The target is a bacterial UVR domain-containing protein, or possibly one domain of it. Its site is largely helical and mixes exposed hydrophobic side chains with charged ones. The binder is a 119-residue nanobody, and numbering runs sequentially along each chain.

Target sequence: MESAIVDLREALRERLAIIHNEDSRRDEVKHIARLRAVSEKIDSLQAALPQPIDPRLKHYLERKSYDKALEYLEANCSGAL

Starting nanobody: QVQLQESGGGLVQAGGSLRLSCAASGITFRNNFVAWYRQTPGKQRERIAIILDDGHTDYVDSVKGRFTISRDDAKNTMYLQMNSLIPEDTAVYYCNLIRLTRGGAEYFWGRGTQVTVSS

Folding the sequences together gives this model.
């Protein structure tokens, strides 16, 4: 579904933002908690994706190739939402 | 029984290089975060490098460009390549595995390996 795909793209963007946030990294306990929370969100959104899922996207998510998953979503879902 | 075993520490002259290894048993690195920490006497243990379950890495500024963390999930081993070492890098280095759980995280530690950089 369009909403689930948009939410997944945003969660993947959020994960990258947390990874690269210097202020977040200063407090290691909070940093790990933020990464855990977004990882749980990504797992939930992945499980909620409407079938059928594009095999490339499915493969990227199963392998935790999140950069490739995000690149796919940016290129293939940007206009459709 | 979870065990993390560091190796590769020792004495090295400034400007030199060392490669640390950490092998795990009783737990796998795959799907977990893995990090290197270091501690000097009188200071708090500092995370200096982390590699996430998807391979993204991050470093503190003091080691960025000089140290490289990597993982080999097939061998259940991770590494820290340390180049251009300076005396301020002298510390006990710890392997750390962070296993995300529902509602929390579990931290597993190695016993540490001493790195001493002489001027």
């Amino acid at each position: 579904m369009e909403s689930a795909i948009v939410d997944l793209r945003e969660a993947l963007r959020e994960r990258l933002a947390i990874i690269h946030n210097e202020d977040s990294r200063r407090d290691e306990v909070k940093h790990i908690a933020r990464l855990r929370a977004v990882s749980e969100k990504i797992d939930s959104l992945q499980a909620a994706l409407p079938q059928p899922i594009d095999p490339r996207l499915k493969h990227y998510l199963e392998r935790k190739s999140y950069d490739k998953a995000l690149e796919y979503l940016e290129a293939n879902c940007s206009g459709a939402l | 029984q979870v065990q993390l075993q560091e190796s590769g520490g020792g004495l090295v002259q400034a400007g030199g290089s060392l490669r640390l290894s950490c092998a795990a048993s009783g737990i796998t690195f795959r799907n977990n975060f893995v990090a290197w920490y270091r501690q000097t006497p009188g200071k708090q243990r500092e995370r200096i490098a982390i590699i996430l379950d998807d391979g993204h890495t991050d470093y503190v500024d003091s080691v960025k460009g000089r140290f490289t963390i990597s993982r080999d999930d097939a061998k259940n081993t991770m590494y820290l390549q340390m180049n251009s070492l300076i005396p301020e890098d002298t510390a006990v280095y710890y392997c750390n595995l962070i296993r995300l759980t529902r509602g929390g995280a579990e931290y597993f530690w190695g016993r540490g390996t001493q790195v001493t950089v002489s001027s």

At the start, the binder's F33, L52 and I98 cover a hydrophobic patch formed by target I19, I32 and L35. Acidic residues in CDR2 make salt bridges: D53 with target R15 and K64, D54 with target R15, and D58 with target R25. Framework Y37 hydrogen-bonds to target E28.

All structures and outcomes here are computed, with nothing measured in a lab. Each round applies its swaps to the baseline, meaning the best design so far.

Round 1 tries L52P+R102K+Y107T, which, per the model, probably impairs recognition of the target. In the baseline, binder L52 rests against target I19 and L35, while in CDR3, R102 grazes target E40 and Y107 grazes target E28 and I32. The variant cannot be placed reliably. Proline may remove hydrophobic contact and distort CDR2, but its effect is not separable from the other swaps.

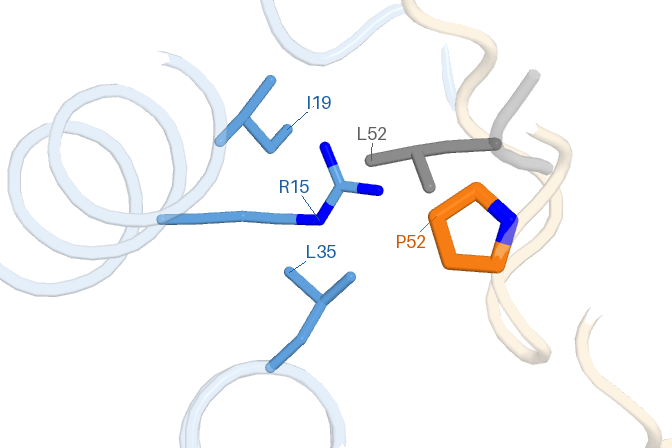
L52P beside target R15, I19 and L35, with the old side chain gray, the new one orange and target residues blue. The close-ups each come from a single predicted structure, whose polar contacts are dashed; the text counts only contacts that most of the models share.

Round 2 makes R102S, and predicted engagement is comparable to the baseline. The arginine only brushes target E40, and serine makes no lasting contact. Despite the opposite charges, that pairing seems to contribute little. The swap is not kept.

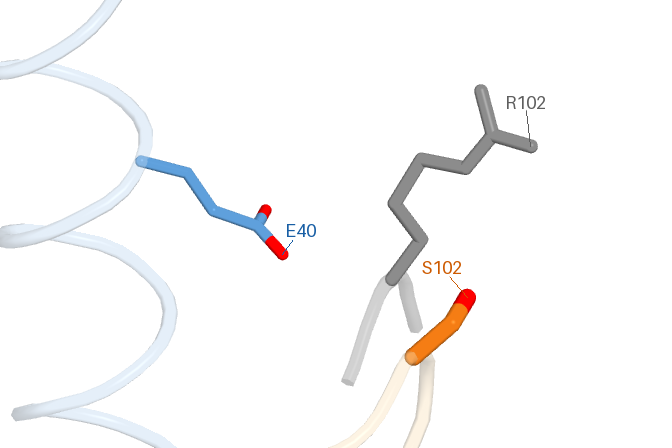
R102S with target E40.

Round 3 is L100A+Y107D, and the target is expected to be held more weakly. Binder L100 originally lies against target R36, and the variant has no dependable binding geometry. Alanine offers less surface to the arginine's long side chain, while aspartate at 107 brings negative charge near target E28. Either could explain the loss.

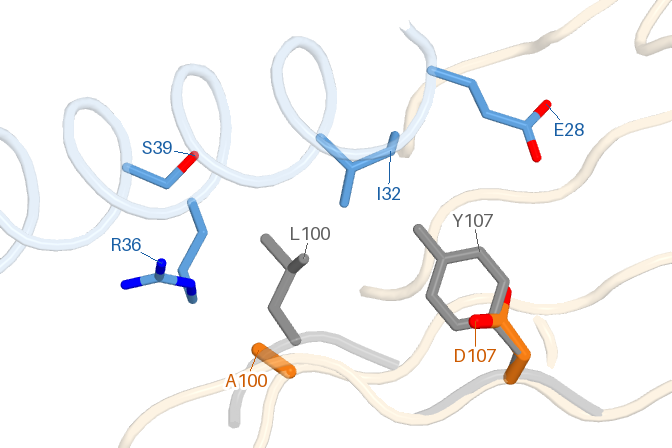
L100A+Y107D laid onto the baseline pose, with target E28, I32, R36 and S39.

With G103W+Y107K in round 4, predicted binding goes down. Both binder positions are peripheral: G103 skims target R36 and E40, and Y107 skims target E28 and I32. The variant's placement is uncertain, and such faint starting contacts do not explain the result.

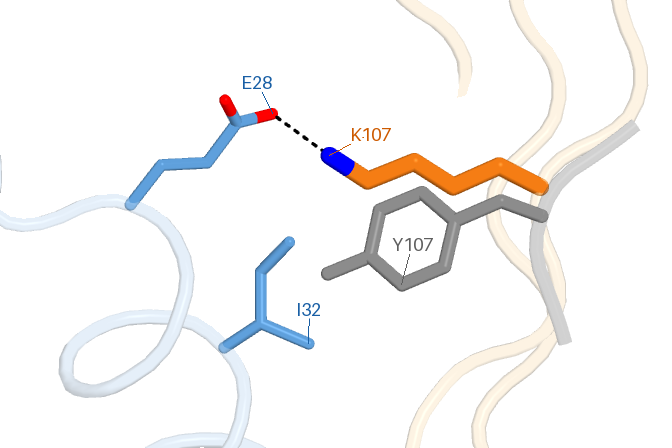
Y107K with target E28 and I32.

Round 5, I50G+L100E+Y107Q, weakens predicted affinity. Binder I50 lightly touches target I32 beforehand, and L100 leans on target R36. Glutamate could in principle pair with that arginine, but no trustworthy complex emerges. Stripping hydrophobic surface from all three positions is a plausible cause.

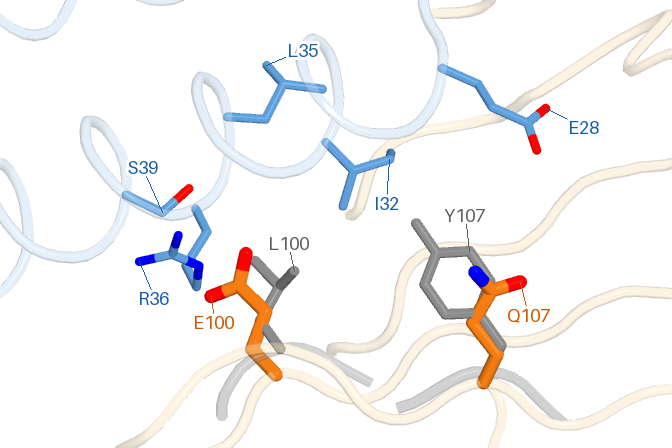
L100E+Y107Q laid onto the baseline pose, with target E28, I32, L35, R36 and S39.

In round 6, L52K+Y107Q makes the modelled interaction weaker than the baseline's and leaves the pose unresolved. Lysine would put a charge where leucine meets target I19 and L35. As with proline, a poor match to this nonpolar patch is a reasonable inference, although both rounds also change binder Y107.

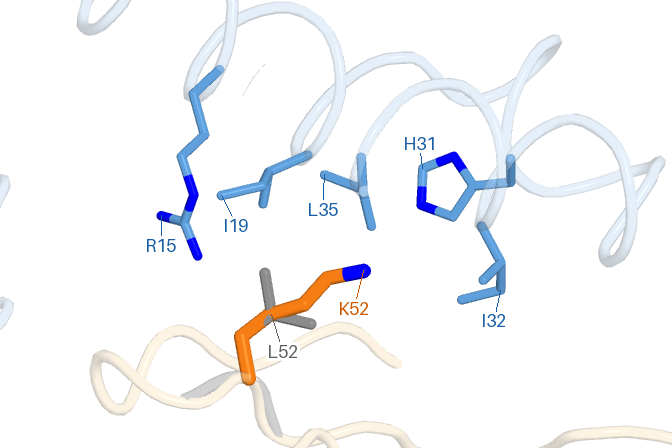
L52K laid onto the baseline pose, with target R15, I19, H31, I32 and L35.

Round 7 brings N31D+H56R+G103N, which the model suggests impairs recognition. In the baseline, binder N31 contacts target K64, while H56 sits against target L16 and I19 and hydrogen-bonds to D67. The variant finds no convincing fit. Its new charges look complementary to target K64 and D67, but arginine may be too long for the histidine's place, or too near target R15.

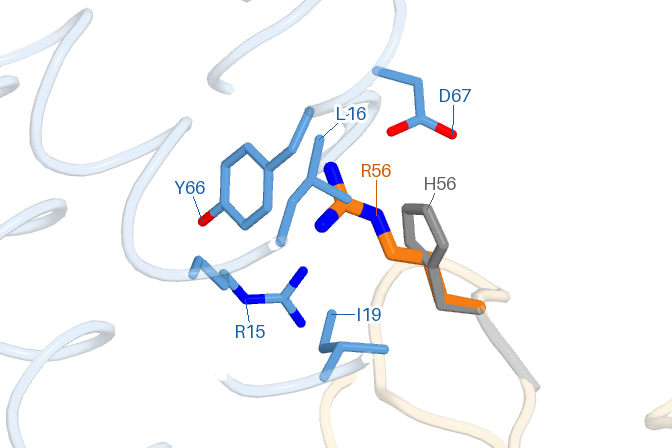
H56R laid onto the baseline pose, with target R15, L16, I19, Y66 and D67.

Round 8 tests H56F alone, and computed engagement is reduced, again without a reliable pose. Phenylalanine keeps a flat ring that could meet target L16 and I19, but it cannot hydrogen-bond to target D67. This suggests that histidine's polarity, its smaller size or both matter here.

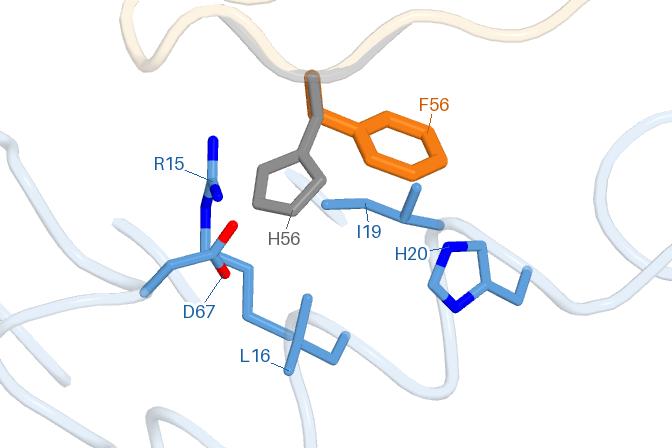
H56F laid onto the baseline pose, with target R15, L16, I19, H20 and D67.

Under F33L+H56Y+G104D in round 9, the expected hold on the target is looser, and the new contacts cannot be read with confidence. Leucine replaces the binder ring that covers target I32 and L35, and aspartate replaces a glycine just within reach of target R36. Tyrosine can donate a hydrogen bond, but its longer reach may not suit target D67. No single swap can be blamed, and the starting design remains the baseline.

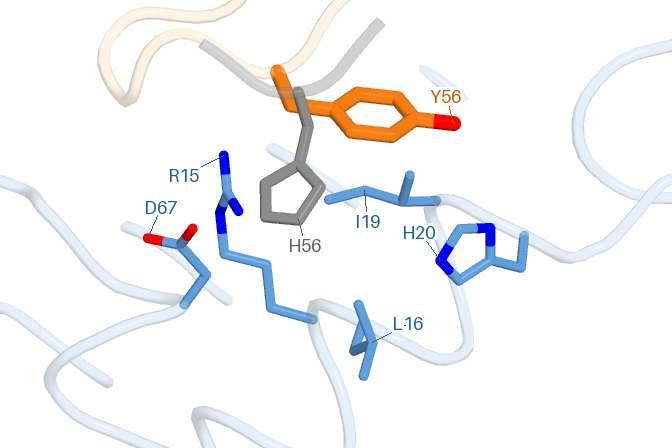
H56Y with target R15, L16, I19, H20 and D67.

With R30W+N31G+L100F in round 10, predicted binding goes up. Where binder L100 meets only target R36, F100 spreads across I32, L35, R36 and S39. The broad ring plausibly extends coverage of the hydrophobic patch along this helix.

In CDR1, W30 lies against target K64, whereas R30 had no persistent contact, and G31 keeps only a trace of N31's contact with that lysine. An indole generally suits a lysine better than another positive charge does. Binder D54 loses its packing against target K64 and now sits near the like-charged target D67. Credit cannot be divided among the swaps, and all three enter the baseline.

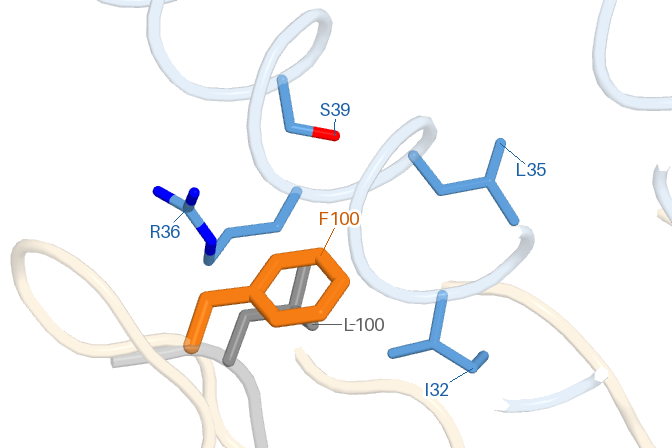
L100F with target I32, L35, R36 and S39.

Round 11, G55N, improves predicted affinity. Neither glycine nor asparagine touches the target consistently, so contacts do not explain the gain. An effect on the shape of CDR2 between binder D54 and H56 is possible. The swap is carried forward.

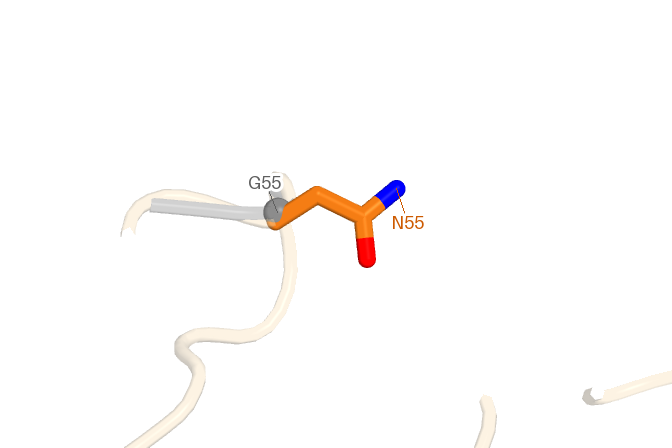
G55N, with no target residue close enough to be drawn.

In round 12, G103Q+A105T makes the modelled interaction stronger. Binder Q103 only grazes target R36, as glycine did, while T105 gains light contact with target I32 and R36 that alanine lacked. The binder's unchanged R102 also gains a backbone hydrogen bond to target R36. The pair may help CDR3 settle against the helix, and both swaps join the baseline.

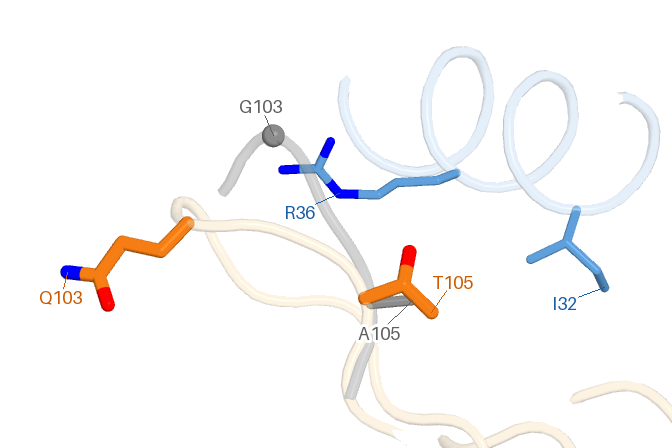
G103Q+A105T with target I32 and R36, the old binder laid onto the new pose.

Round 13 tries L52F, which, per the model, probably impairs recognition. Binder L52 now rests on target I19, and phenylalanine reaches H31 and L35 as well. However, framework R47 loses its baseline salt bridge to target E28, and the binder's own K64 comes near target R25, pairing like charges. The larger ring may shift the binder enough to outweigh its added contact, and leucine stays.

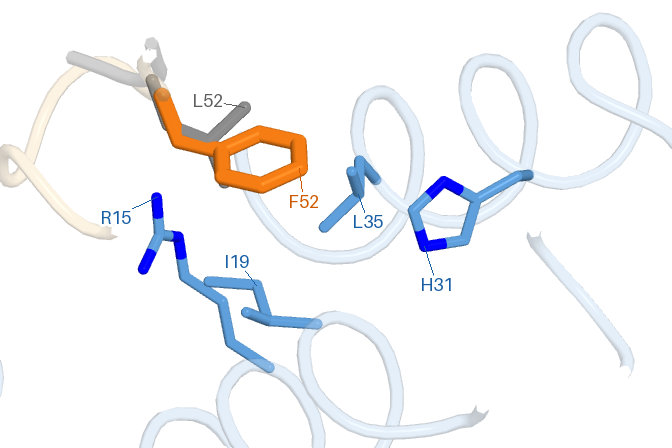
L52F with target R15, I19, H31 and L35.

Round 14 makes F33G+D58P, and computed engagement is greatly reduced, with no credible pose. Glycine deletes the ring over target I32 and L35, while proline removes the charge that pairs with target R25. Losing hydrophobic and electrostatic anchors together probably accounts for the large drop, though either swap could also disturb the nanobody's backbone.

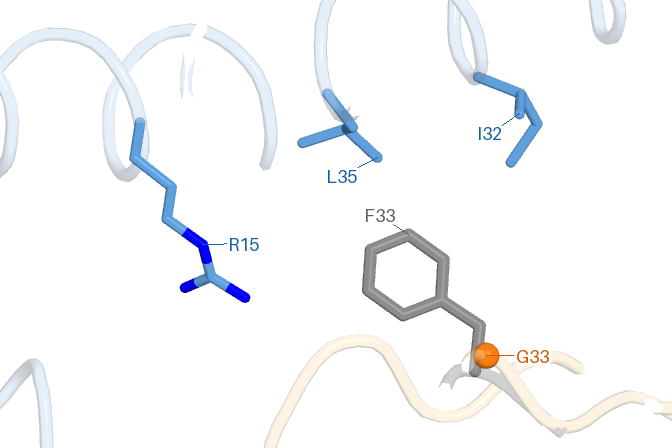
F33G laid onto the baseline pose, with target R15, I32 and L35.

Round 15 is D58E, and the target is expected to be held about equally tightly. The longer glutamate still lies against target R25, but trades the salt bridge for packing and a hydrogen bond with target H31. At target E28, binder Y37 loses its packing and R47 exchanges its salt bridge for a backbone hydrogen bond. Binder L52 regains contact with target L35. Gains and losses appear to cancel, and the baseline keeps D58.

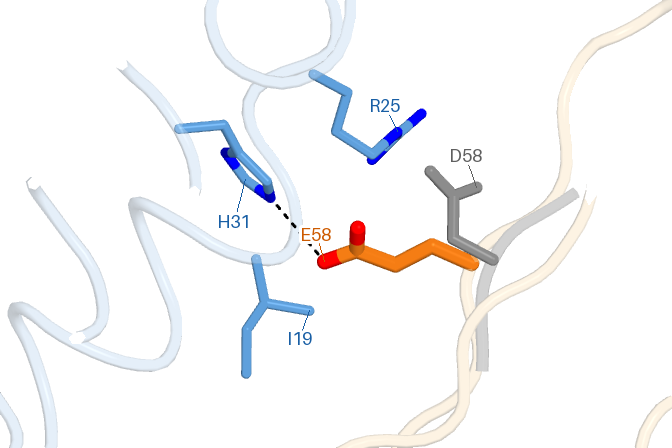
D58E with target I19, R25 and H31.

With F100L+R102S in round 16, predicted binding goes down. Leucine at 100 keeps target R36 but gives up I32, L35 and S39, although binder L52 picks up L35. S102 merely brushes target R36 and E40, without R102's backbone hydrogen bond. The neutral result for R102S in round 2 points toward the lost ring, but that test predates the hydrogen bond, so both swaps may contribute. Neither is kept.

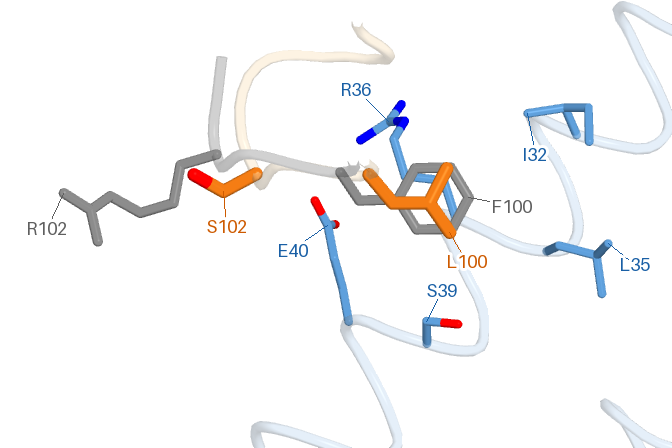
F100L+R102S with target I32, L35, R36, S39 and E40.

The best design is the baseline set in round 12, carrying R30W+N31G+G55N+L100F+G103Q+A105T. Its predicted binding is far better than the starting nanobody's, and its interface is modelled with confidence.

Final nanobody: QVQLQESGGGLVQAGGSLRLSCAASGITFWGNFVAWYRQTPGKQRERIAIILDDNHTDYVDSVKGRFTISRDDAKNTMYLQMNSLIPEDTAVYYCNLIRFTRQGTEYFWGRGTQVTVSS

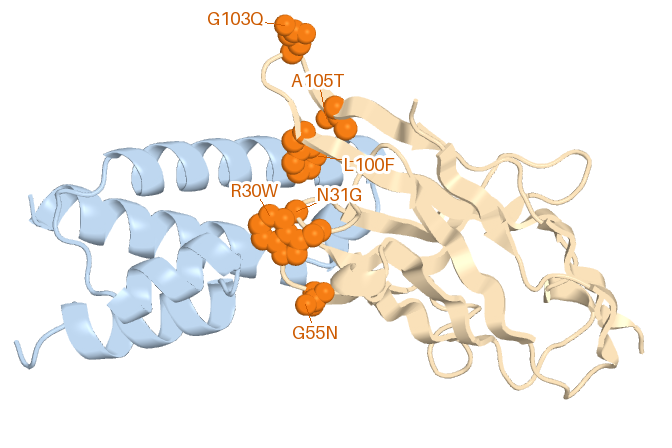
The whole final complex, with the target pale blue, the binder pale orange and side chains that differ from the start as orange spheres.

Against this target, the predictions favor a hydrophobic center with well-placed polar partners around it. Binder F33, I98 and F100 cover the patch around target I32 and L35, with the aromatic ring at 100 also reaching R36 and S39. Beside target I19, they favor a moderately sized aliphatic residue, leucine, at 52, and a histidine at 56 that can hydrogen-bond to target D67.

Around that center, acidic binder residues at 53, 54 and 58 meet the target's R15, K64 and R25, with glutamate tolerated at 58. Binder W30 lies against target K64, framework Y37 and R47 engage target E28, and T101 and R102 make backbone hydrogen bonds to target R36. Binder N55 and the Q103 and T105 pair are favored despite little or no direct contact.

The predictions argue most directly against phenylalanine at binder position 52 or 56. On evidence from combined swaps only, they also discourage proline or lysine at 52, arginine or tyrosine at 56, proline at 58, smaller side chains at 33 or 100, and replacing Y107.